How can a small helical protein grip a surface where oily side chains, charged groups and loop backbone lie side by side? That is the problem posed by this site on an AbiEi antitoxin C-terminal domain-containing protein from Tersicoccus. All structures and binding effects described here are computed estimates, and none has been tested by experiment.

Target sequence: MTTVPLLRPGRPFRAEELTIMTRDGVLRRVIQDVYTAIGMPETIALRALALDALLDPVHRRRALVCRATAAWLHLGGAPPPVLDLLVDARRRAKGAAAGLRVHETVCTGIEAAVIAGVLTTTLPQTALDLAQHGGAEDLPVLEATVRAMTAGDRDRLREALAAMPRRPGRCVAVGRLRELLC

Starting minibinder, 65 residues: MSREEEIDRVLRQIYSLFKSGKATFETIRELERRARSFPPEDRELALLFLKTLRRQLERAARERA

Predicted complex (target, then binder):
């Protein structure tokens, strides 16, 4: 079992103390109000455990981390300000919570993985979702996601793209991915 | 005093030593010894803080020489 020293506002330190400790070089912020010790390496496991700390029990076991949040989980870099979650539309898990953005879909066929107990879309699925649903502000994240893929990942993305129904969403995704996959 | 309260006090003591700059190698060793009995997450957090504090003290000692 992997242990990771994470801190959030409460015990032993309050929110304002965590801010001061970060300024003083004792802590660093991982994402939102989750902190770790300055000497802790940033790994995919650390990022997954930070997300786990932010998810309530219902979302933790049922929702998939997706889009820009999944990209951050896989790749690191600047953390997203809002956590993106996919939930099965048939379960109707809804309600906007501060710091969460919930996307409802039929989850059949979504390629997912588990990373340190966190359910997330794979890199190819993350790229597909960003290409299909992202805004212009997500294009740098999409590019970084595709660039991080193995050749096998890219082949799976091409196959998924080819298998999409011929609808406007497919056309948008093809347009965004054509140059990146060359 | 509860185990959680003891752990909180130790973590706050370590941070106080960061702020004051008055840690000694002896104090760091004692705190490391106490931290080894902590649950895994608390132990690793305390030991990482103490590693950073030890580096700070080593740097200060070299600069004074």
């Amino acid at each position: 079992m992997t242990t990771v020293p994470l801190l959030r506002p409460g015990r032993p330190f309050r929110a304002e103390e965590l801010t001061i400790m970060t300024r003083d070089g004792v802590l660093r912020r991982v994402i939102q109000d989750v902190y770790t010790a300055i000497g802790m390496p940033e790994t995919i496991a650390l990022r997954a455990l930070a997300l786990d700390a932010l998810l309530d029990p219902v979302h933790r076991r049922r929702a998939l981390v997706c889009r820009a949040t999944a990209a951050w989980l896989h790749l690191g870099g600047a953390p997203p300000p809002v956590l993106d979650l996919l939930v099965d539309a048939r379960r109707r898990a809804k309600g906007a919570a501060a710091g969460l953005r919930v996307h409802e879909t039929v989850c059949t066929g979504i390629e997912a993985a588990v990373i340190a107990g966190v359910l997330t879309t794979t890199l190819p699925q993350t790229a597909l979702d960003l290409a299909q649903h992202g805004g212009a502000e997500d294009l740098p994240v999409l590019e970084a996601t595709v660039r991080a893929m193995t050749a096998g990942d890219r082949d799976r993305l091409r196959e998924a793209l080819a298998a999409m129904p011929r609808r406007p969403g497919r056309c948008v995704a093809v347009g965004r991915l054509r140059e990146l996959l060359c | 005093m509860s185990r959680e309260e003891e752990i909180d006090r130790v973590l706050r003591q370590i941070y106080s030593l960061f702020k004051s700059g008055k840690a000694t190698f002896e104090t760091i060793r004692e705190l490391e010894r106490r931290a080894r009995s902590f649950p895994p997450e608390d132990r690793e957090l305390a030991l990482l803080f103490l590693k950073t504090l030890r580096r700070q003290l080593e740097r200060a000692a070299r600069e004074r020489a």

The binder's first helix lies along the target's Pro12, Phe13 and Met21, near its charged Arg11, Glu17 and Asp24. The third helix meets the target's N-terminal loop and the stretch around its Ala37. Every edit is made to the binder, and each variant is built on, and compared with, the best design so far.

## Variant 1

What happens with Phe18Lys in the first helix and Asp42Gln in the third?

Result: Predicted affinity rises, and both edits carry forward. Lysine rests against target Val26 as phenylalanine does, plausibly using its hydrocarbon stem. Position 42 has no steady contact before or after, while binder Phe49 gains one with target Phe13. Neither edit can be credited alone.

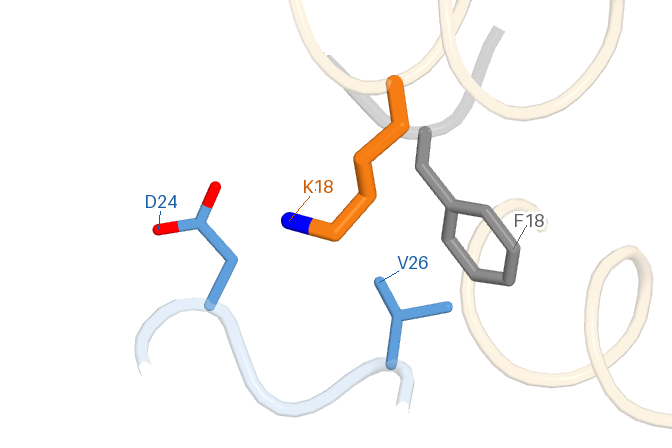
Phe18Lys, with the old side chain in gray, the new one in orange, and target Asp24 and Val26 in blue. The close-ups each come from a single predicted structure, whose polar contacts are dashed; a bond that most other predictions lack is treated as absent in the text.

## Variant 2

How do Glu6Gln and Tyr15Leu, both in the first helix, fare?

Result: The variant ranks far lower. It cannot be placed reliably on the target, so its contacts are unknown. Binder Glu6 has no steady contact to lose, whereas Tyr15 lies against target Phe13 and Met21, making removal of the ring the likelier cause.

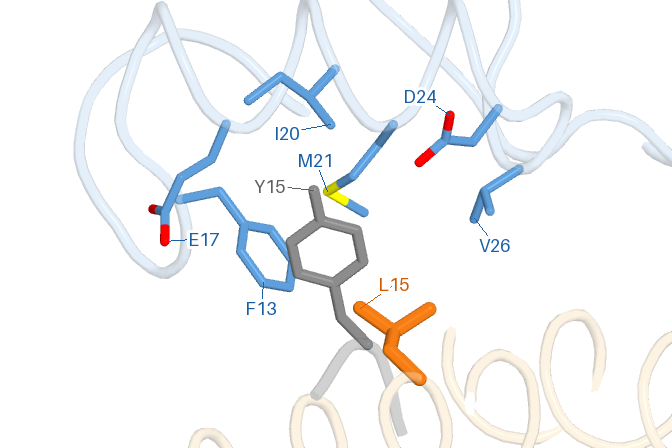
Tyr15Leu near target Phe13, Met21 and Asp24.

## Variant 3

What about Arg9Ala and Tyr15Trp, in the same helix?

Result: This is a better predicted binder, and both edits are kept. Tryptophan retains the contacts with target Phe13 and Met21 and extends to Ile20, Asp24 and Val26. Binder Phe49 also reaches target Leu7. Since position 9 stays off the interface, the gain probably comes from a broader ring covering a mostly nonpolar patch.

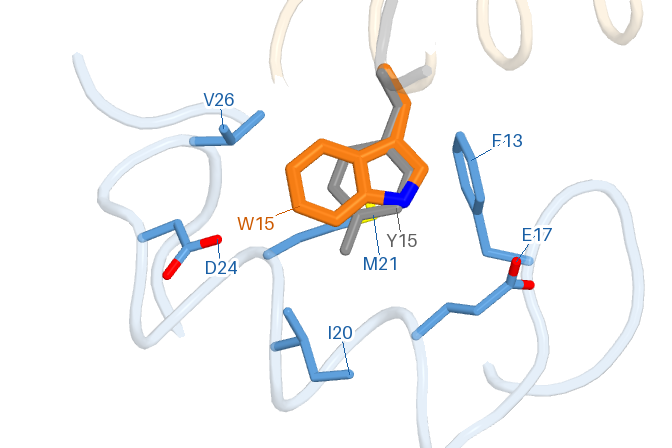
Tyr15Trp among target Phe13, Ile20, Met21, Asp24 and Val26.

## Variant 4

In the third helix, what follows from Glu41Ile and Phe49Tyr?

Result: Predicted affinity falls. Ile41 fits against the target's N-terminal loop, which glutamate only grazes. Tyr49 hydrogen-bonds to target Asp24 but gives up Leu7, Phe13, Leu27 and Ala37. The binder shifts, gaining polar contacts while its Leu11 leaves target Pro12 and its Trp15 and Lys18 leave target Val26. The hydroxyl may be finding a partner at the expense of nonpolar packing.

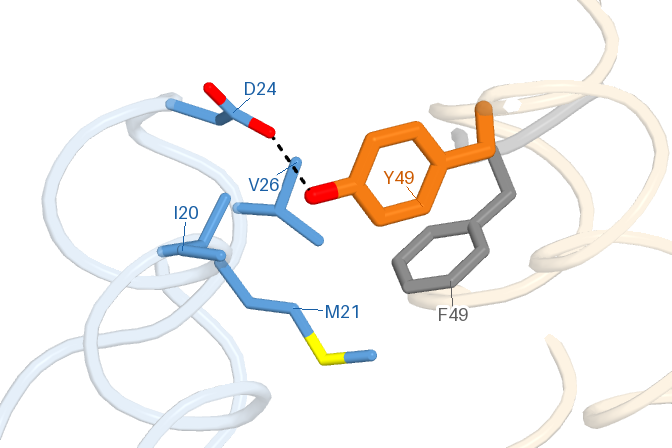
Phe49Tyr by target Met21, Asp24 and Val26, with the old binder laid onto the new pose.

## Variant 5

Where do Ile14Val in the first helix and Phe49Met in the third take the design?

Result: It ranks higher and becomes the best design so far. Met49 keeps target Phe13, Val26 and Leu27, though it drops Leu7, Met21 and Ala37. Position 14 makes no steady contact either way, and binder Gln42 gains a hydrogen bond to the backbone of target Val4. A flexible methionine may let the helices settle better, but the valine could also contribute.

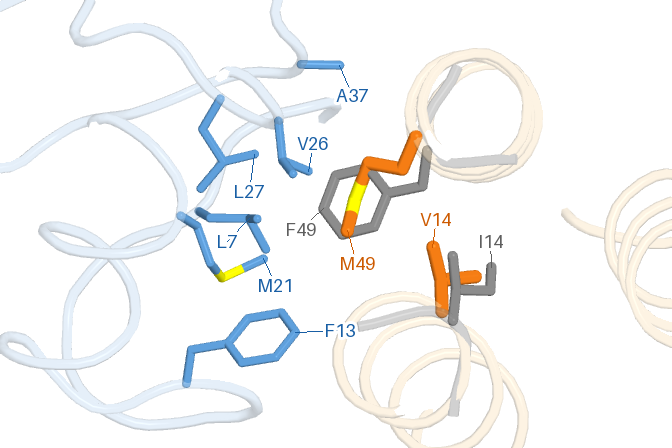
Phe49Met and Ile14Val, with target Phe13, Val26 and Leu27.

## Variant 6

What do Glu44Arg and Leu45Arg, neighbors in the third helix, bring?

Result: They give a far poorer predicted binder, with no trustworthy arrangement on the target. Beforehand, Glu44 touches target Met40, and Leu45 nestles among target Pro5, Leu7, Thr36 and Ala37. That uncharged pocket probably suits arginine badly, although both edits may matter.

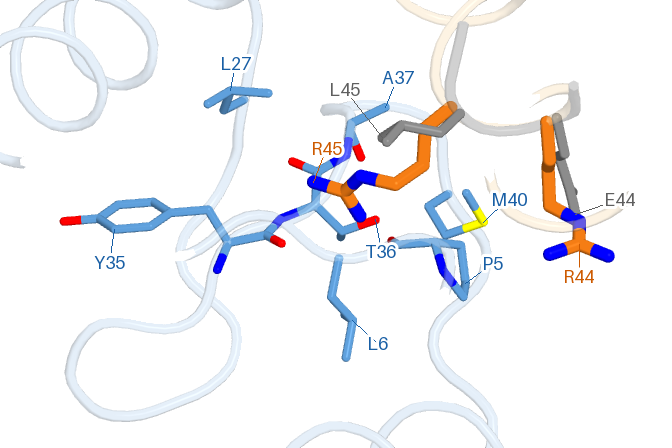
Leu45Arg and Glu44Arg laid onto the earlier design's pose, near target Pro5, Thr36, Ala37 and Met40.

## Variant 7

How does the design respond to Glu44Asp and Met49Val?

Result: Predicted affinity falls sharply. Asp44 only brushes target Met40, and Val49 keeps target Val26 but loses Phe13 and Leu27. Binder Trp15 also parts from target Asp24 and Val26. Both new side chains appear too short for their predecessors' contacts.

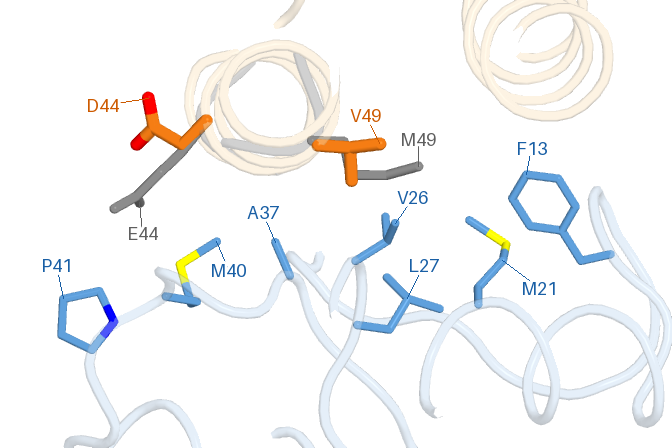
Met49Val and Glu44Asp, with target Phe13, Val26, Leu27 and Met40.

## Variant 8

What comes of two amides, Arg12Gln in the first helix and Leu45Asn in the third?

Result: The pair ranks lower. Gln12 preserves a hydrogen bond to the backbone of target Pro12 but lacks arginine's salt bridge to target Glu17. Asn45 bonds to the backbone of target Ala37 while losing Leu7 and Thr36, and binder Gln42 loses its backbone bond. The new bond seemingly cannot repay these losses.

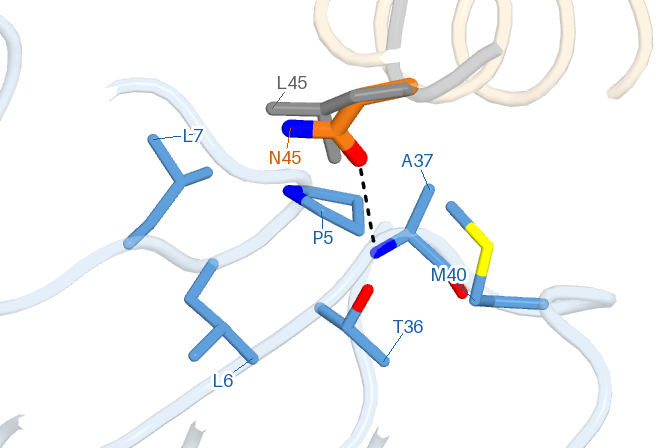
Leu45Asn among target Pro5, Leu7, Ala37 and Met40.

## Variant 9

What do Asp8Pro and Arg12Lys do in the first helix?

Result: The variant ranks much lower. Both positions still touch target Pro12, but the salt bridges to target Arg11 and Glu17 vanish, as does arginine's backbone bond. Lysine thus keeps the charge without reproducing the polar contacts. Proline, which lacks a backbone amide hydrogen, may also disturb the helix.

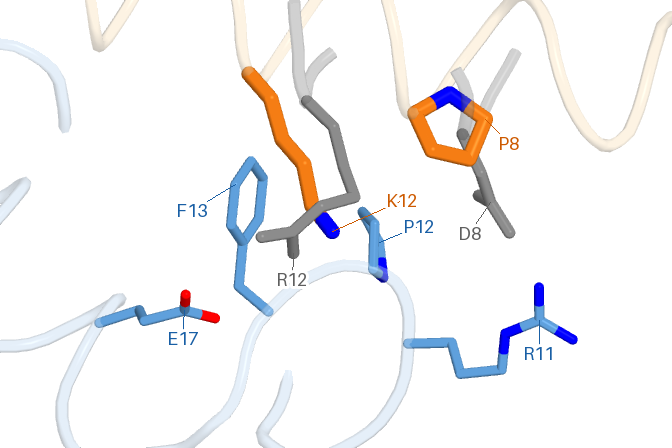
Arg12Lys and Asp8Pro facing target Arg11, Pro12, Phe13 and Glu17.

## Variant 10

And Met49Ile with Thr52Tyr, a turn apart in the third helix?

Result: This is a much poorer predicted binder, and its placement is too uncertain to read contacts from. Both original residues touch target Val26. A branched isoleucine and a bulky tyrosine might crowd that spot, but this is conjecture.

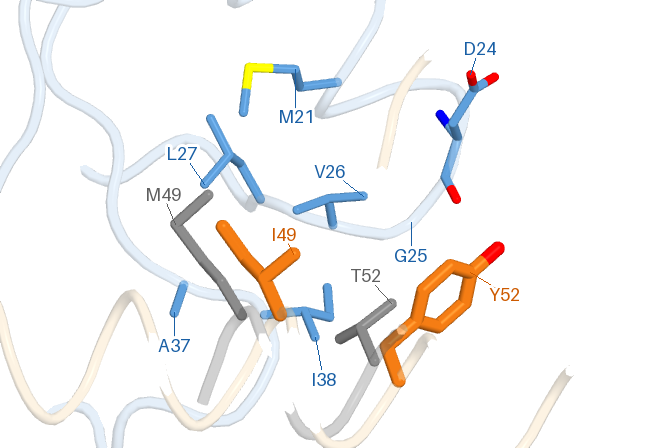
Met49Ile and Thr52Tyr laid onto the earlier design's pose, near target Val26, Leu27 and Ile38.

## Variant 11

Which way do Lys18Tyr and Leu45Ile move the prediction?

Result: Predicted affinity falls. Tyr18 adds target Asp24 to its Val26 contact, but binder Trp15 loses that same aspartate. Ile45 stays on the target's N-terminal loop and leaves its Thr36 and Ala37, while binder Gln42 loses its backbone bond. Leucine's shape, branching farther from the backbone, may span this pocket better.

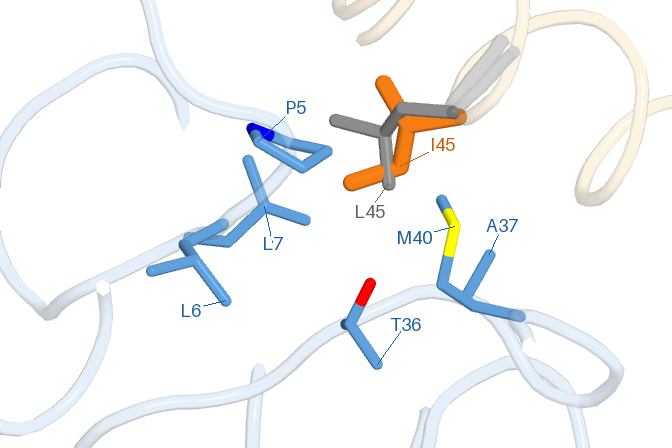
Leu45Ile beside target Pro5, Leu6, Leu7, Thr36 and Ala37.

## Variant 12

What is the effect of Leu11Asn in the first helix with Glu44Ala in the third?

Result: The design ranks far lower. Leucine covers target Pro12 and Phe13, whereas asparagine keeps only Phe13, and Ala44 scarcely reaches target Met40. The binder moves, taking its Trp15 and Lys18 off target Val26. A polar amide is probably a poor match for the two nonpolar rings.

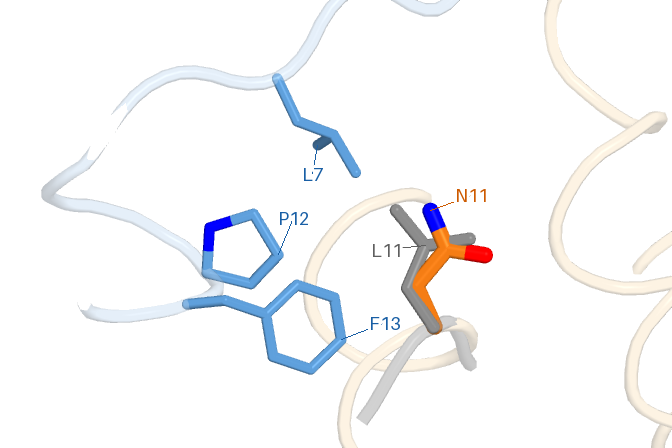
Leu11Asn with target Leu7, Pro12 and Phe13.

## Variant 13

How does Glu44Asp fare alongside Leu45Tyr?

Result: Predicted affinity falls steeply. Tyr45 keeps all of leucine's partners and adds target Met40, which Asp44 no longer holds. Meanwhile binder Gln42 loses target Thr3 and Val4, and binder Leu48 loses target Gly39. The larger ring may wedge its neighbors away, though the aspartate could share the blame.

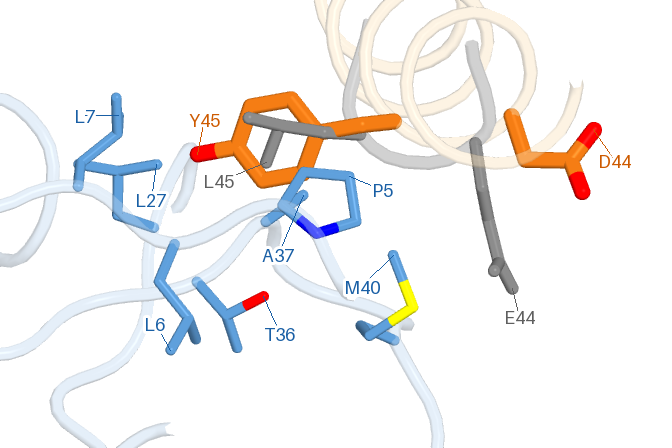
Leu45Tyr and Glu44Asp, with target Pro5, Leu7, Ala37 and Met40.

## Variant 14

What if Asp8Ser is paired with Glu41Trp?

Result: A poorer predicted binder emerges. Trp41 covers more of the target's N-terminal loop than glutamate and bonds to the backbone of its Thr3, but Ser8 forfeits the salt bridge to target Arg11. The binder repositions, with its Leu11 leaving target Pro12 and its Trp15 trading target Asp24 and Val26 for Glu17. As with Glu41Ile, extra loop contact accompanies losses elsewhere.

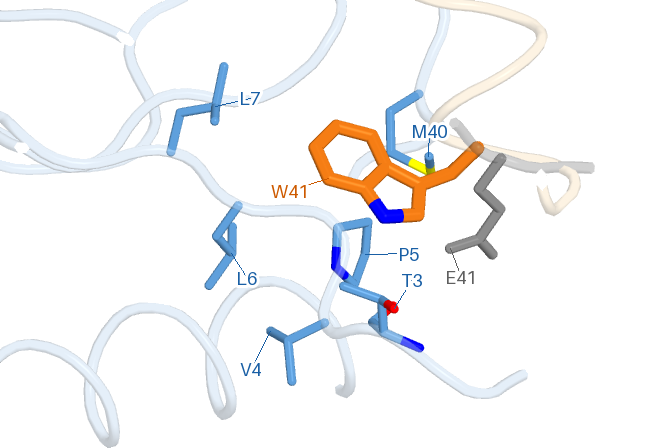
Glu41Trp by target Thr3, Val4, Pro5 and Leu7, with the old binder laid onto the new pose.

## Variant 15

What do two aromatic edits, Arg12Tyr and Lys18Trp, produce?

Result: Predicted affinity is essentially unchanged, and the edits are not kept. Tyr12 replaces the salt bridge to target Glu17 with a hydrogen bond and loses target Pro12. Trp18 keeps target Val26 and bonds to Asp24, while binder Trp15 leaves both for target Glu17. Gains and losses appear to cancel.

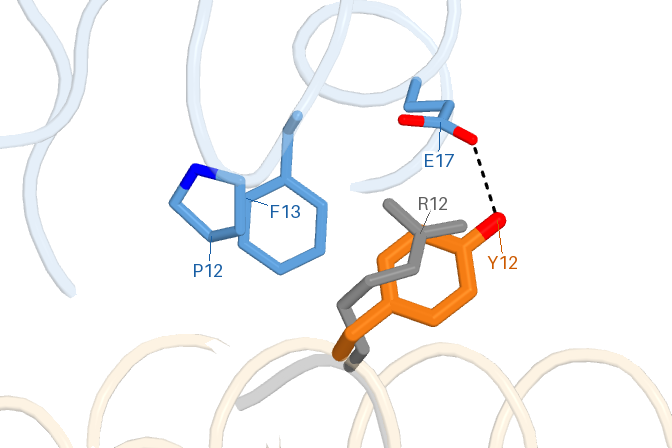
Arg12Tyr with target Pro12, Phe13 and Glu17.

## Variant 16

How about Lys18Ala together with Leu48Lys in the third helix?

Result: This variant ranks much lower. Ala18 loses target Val26, and Lys48 keeps target Gly39 and Met40 but loses Ala37. Binder Trp15 slips off target Asp24 and Val26, although binder Thr52 and Gln56 find new contacts. Reduced nonpolar packing on both helices is a plausible cause.

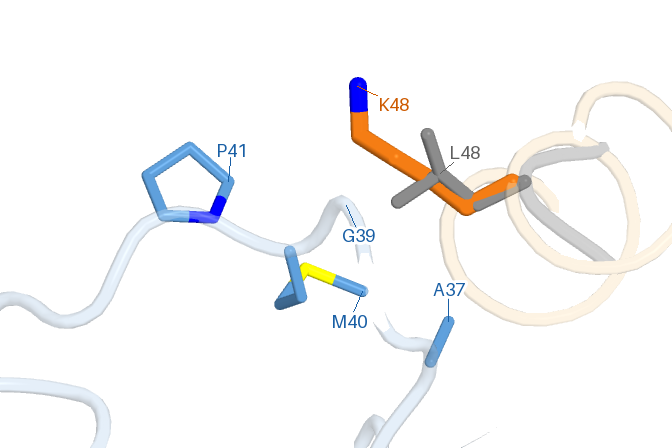
Leu48Lys near target Ala37, Gly39, Met40 and Pro41.

## Variant 17

What happens with the adjacent edits Leu11Tyr and Arg12Ile?

Result: There is a large fall in predicted affinity. Tyr11 touches target Pro12 and Phe13 as leucine does, but Ile12 retains only its packing against Pro12, with no salt bridge or backbone bond. Binder Gln42, Met49 and Thr52 also lose contacts, suggesting a disturbance that spreads to the third helix.

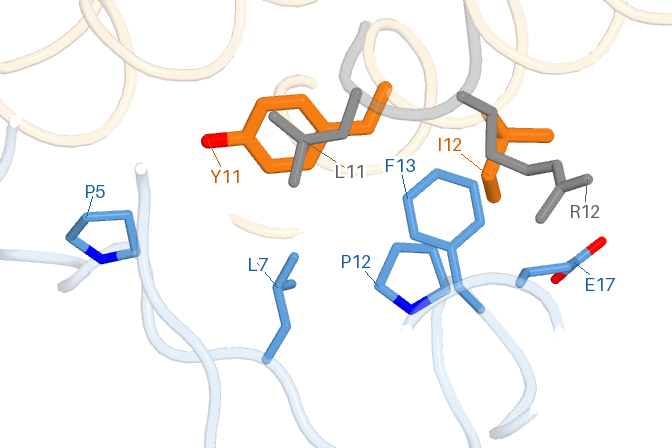
Leu11Tyr and Arg12Ile, with target Pro12, Phe13 and Glu17.

## What does this target want from a binder?

The best design overall is variant 5, a far better predicted binder than the start, with a confidently modeled interface. It carries Arg9Ala, Ile14Val, Tyr15Trp, Phe18Lys, Asp42Gln and Phe49Met.

Final sequence: MSREEEIDAVLRQVWSLKKSGKATFETIRELERRARSFPPEQRELALLMLKTLRRQLERAARERA

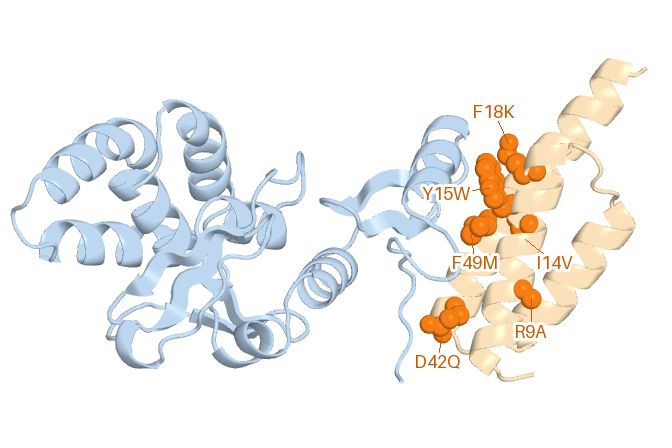
The whole final complex, with the target pale blue, the binder pale orange, and side chains that differ from the start as orange spheres.

Because the edits come in pairs, preferences at single positions are inferences. The predictions favor a nonpolar center with closely matched shapes: a broad tryptophan at binder position 15 over target Phe13, Ile20 and Met21, and a flexible methionine at 49 against target Phe13, Val26 and Leu27. They favor leucines around these, at 11 on target Pro12 and Phe13, at 45 between the target's N-terminal loop and its Ala37, and at 48 beside target Ala37 and Met40.

At the edges, the predictions favor binder Asp8 and Arg12, paired with target Arg11 and Glu17 respectively. Binder Gln42 bonds to the target's loop backbone, Glu44 reaches target Met40, and Lys18 reaches target Val26. Tyrosine at 12 combined with tryptophan at 18 ranks about as well.

The predictions argue against leucine at 15, proline at 8, a shortened side chain at 44, polar or charged replacements for the three leucines, isoleucine or tyrosine at 45 or 49, and valine at 49. They also give little reason to add contacts at one position if the rest of the interface comes loose.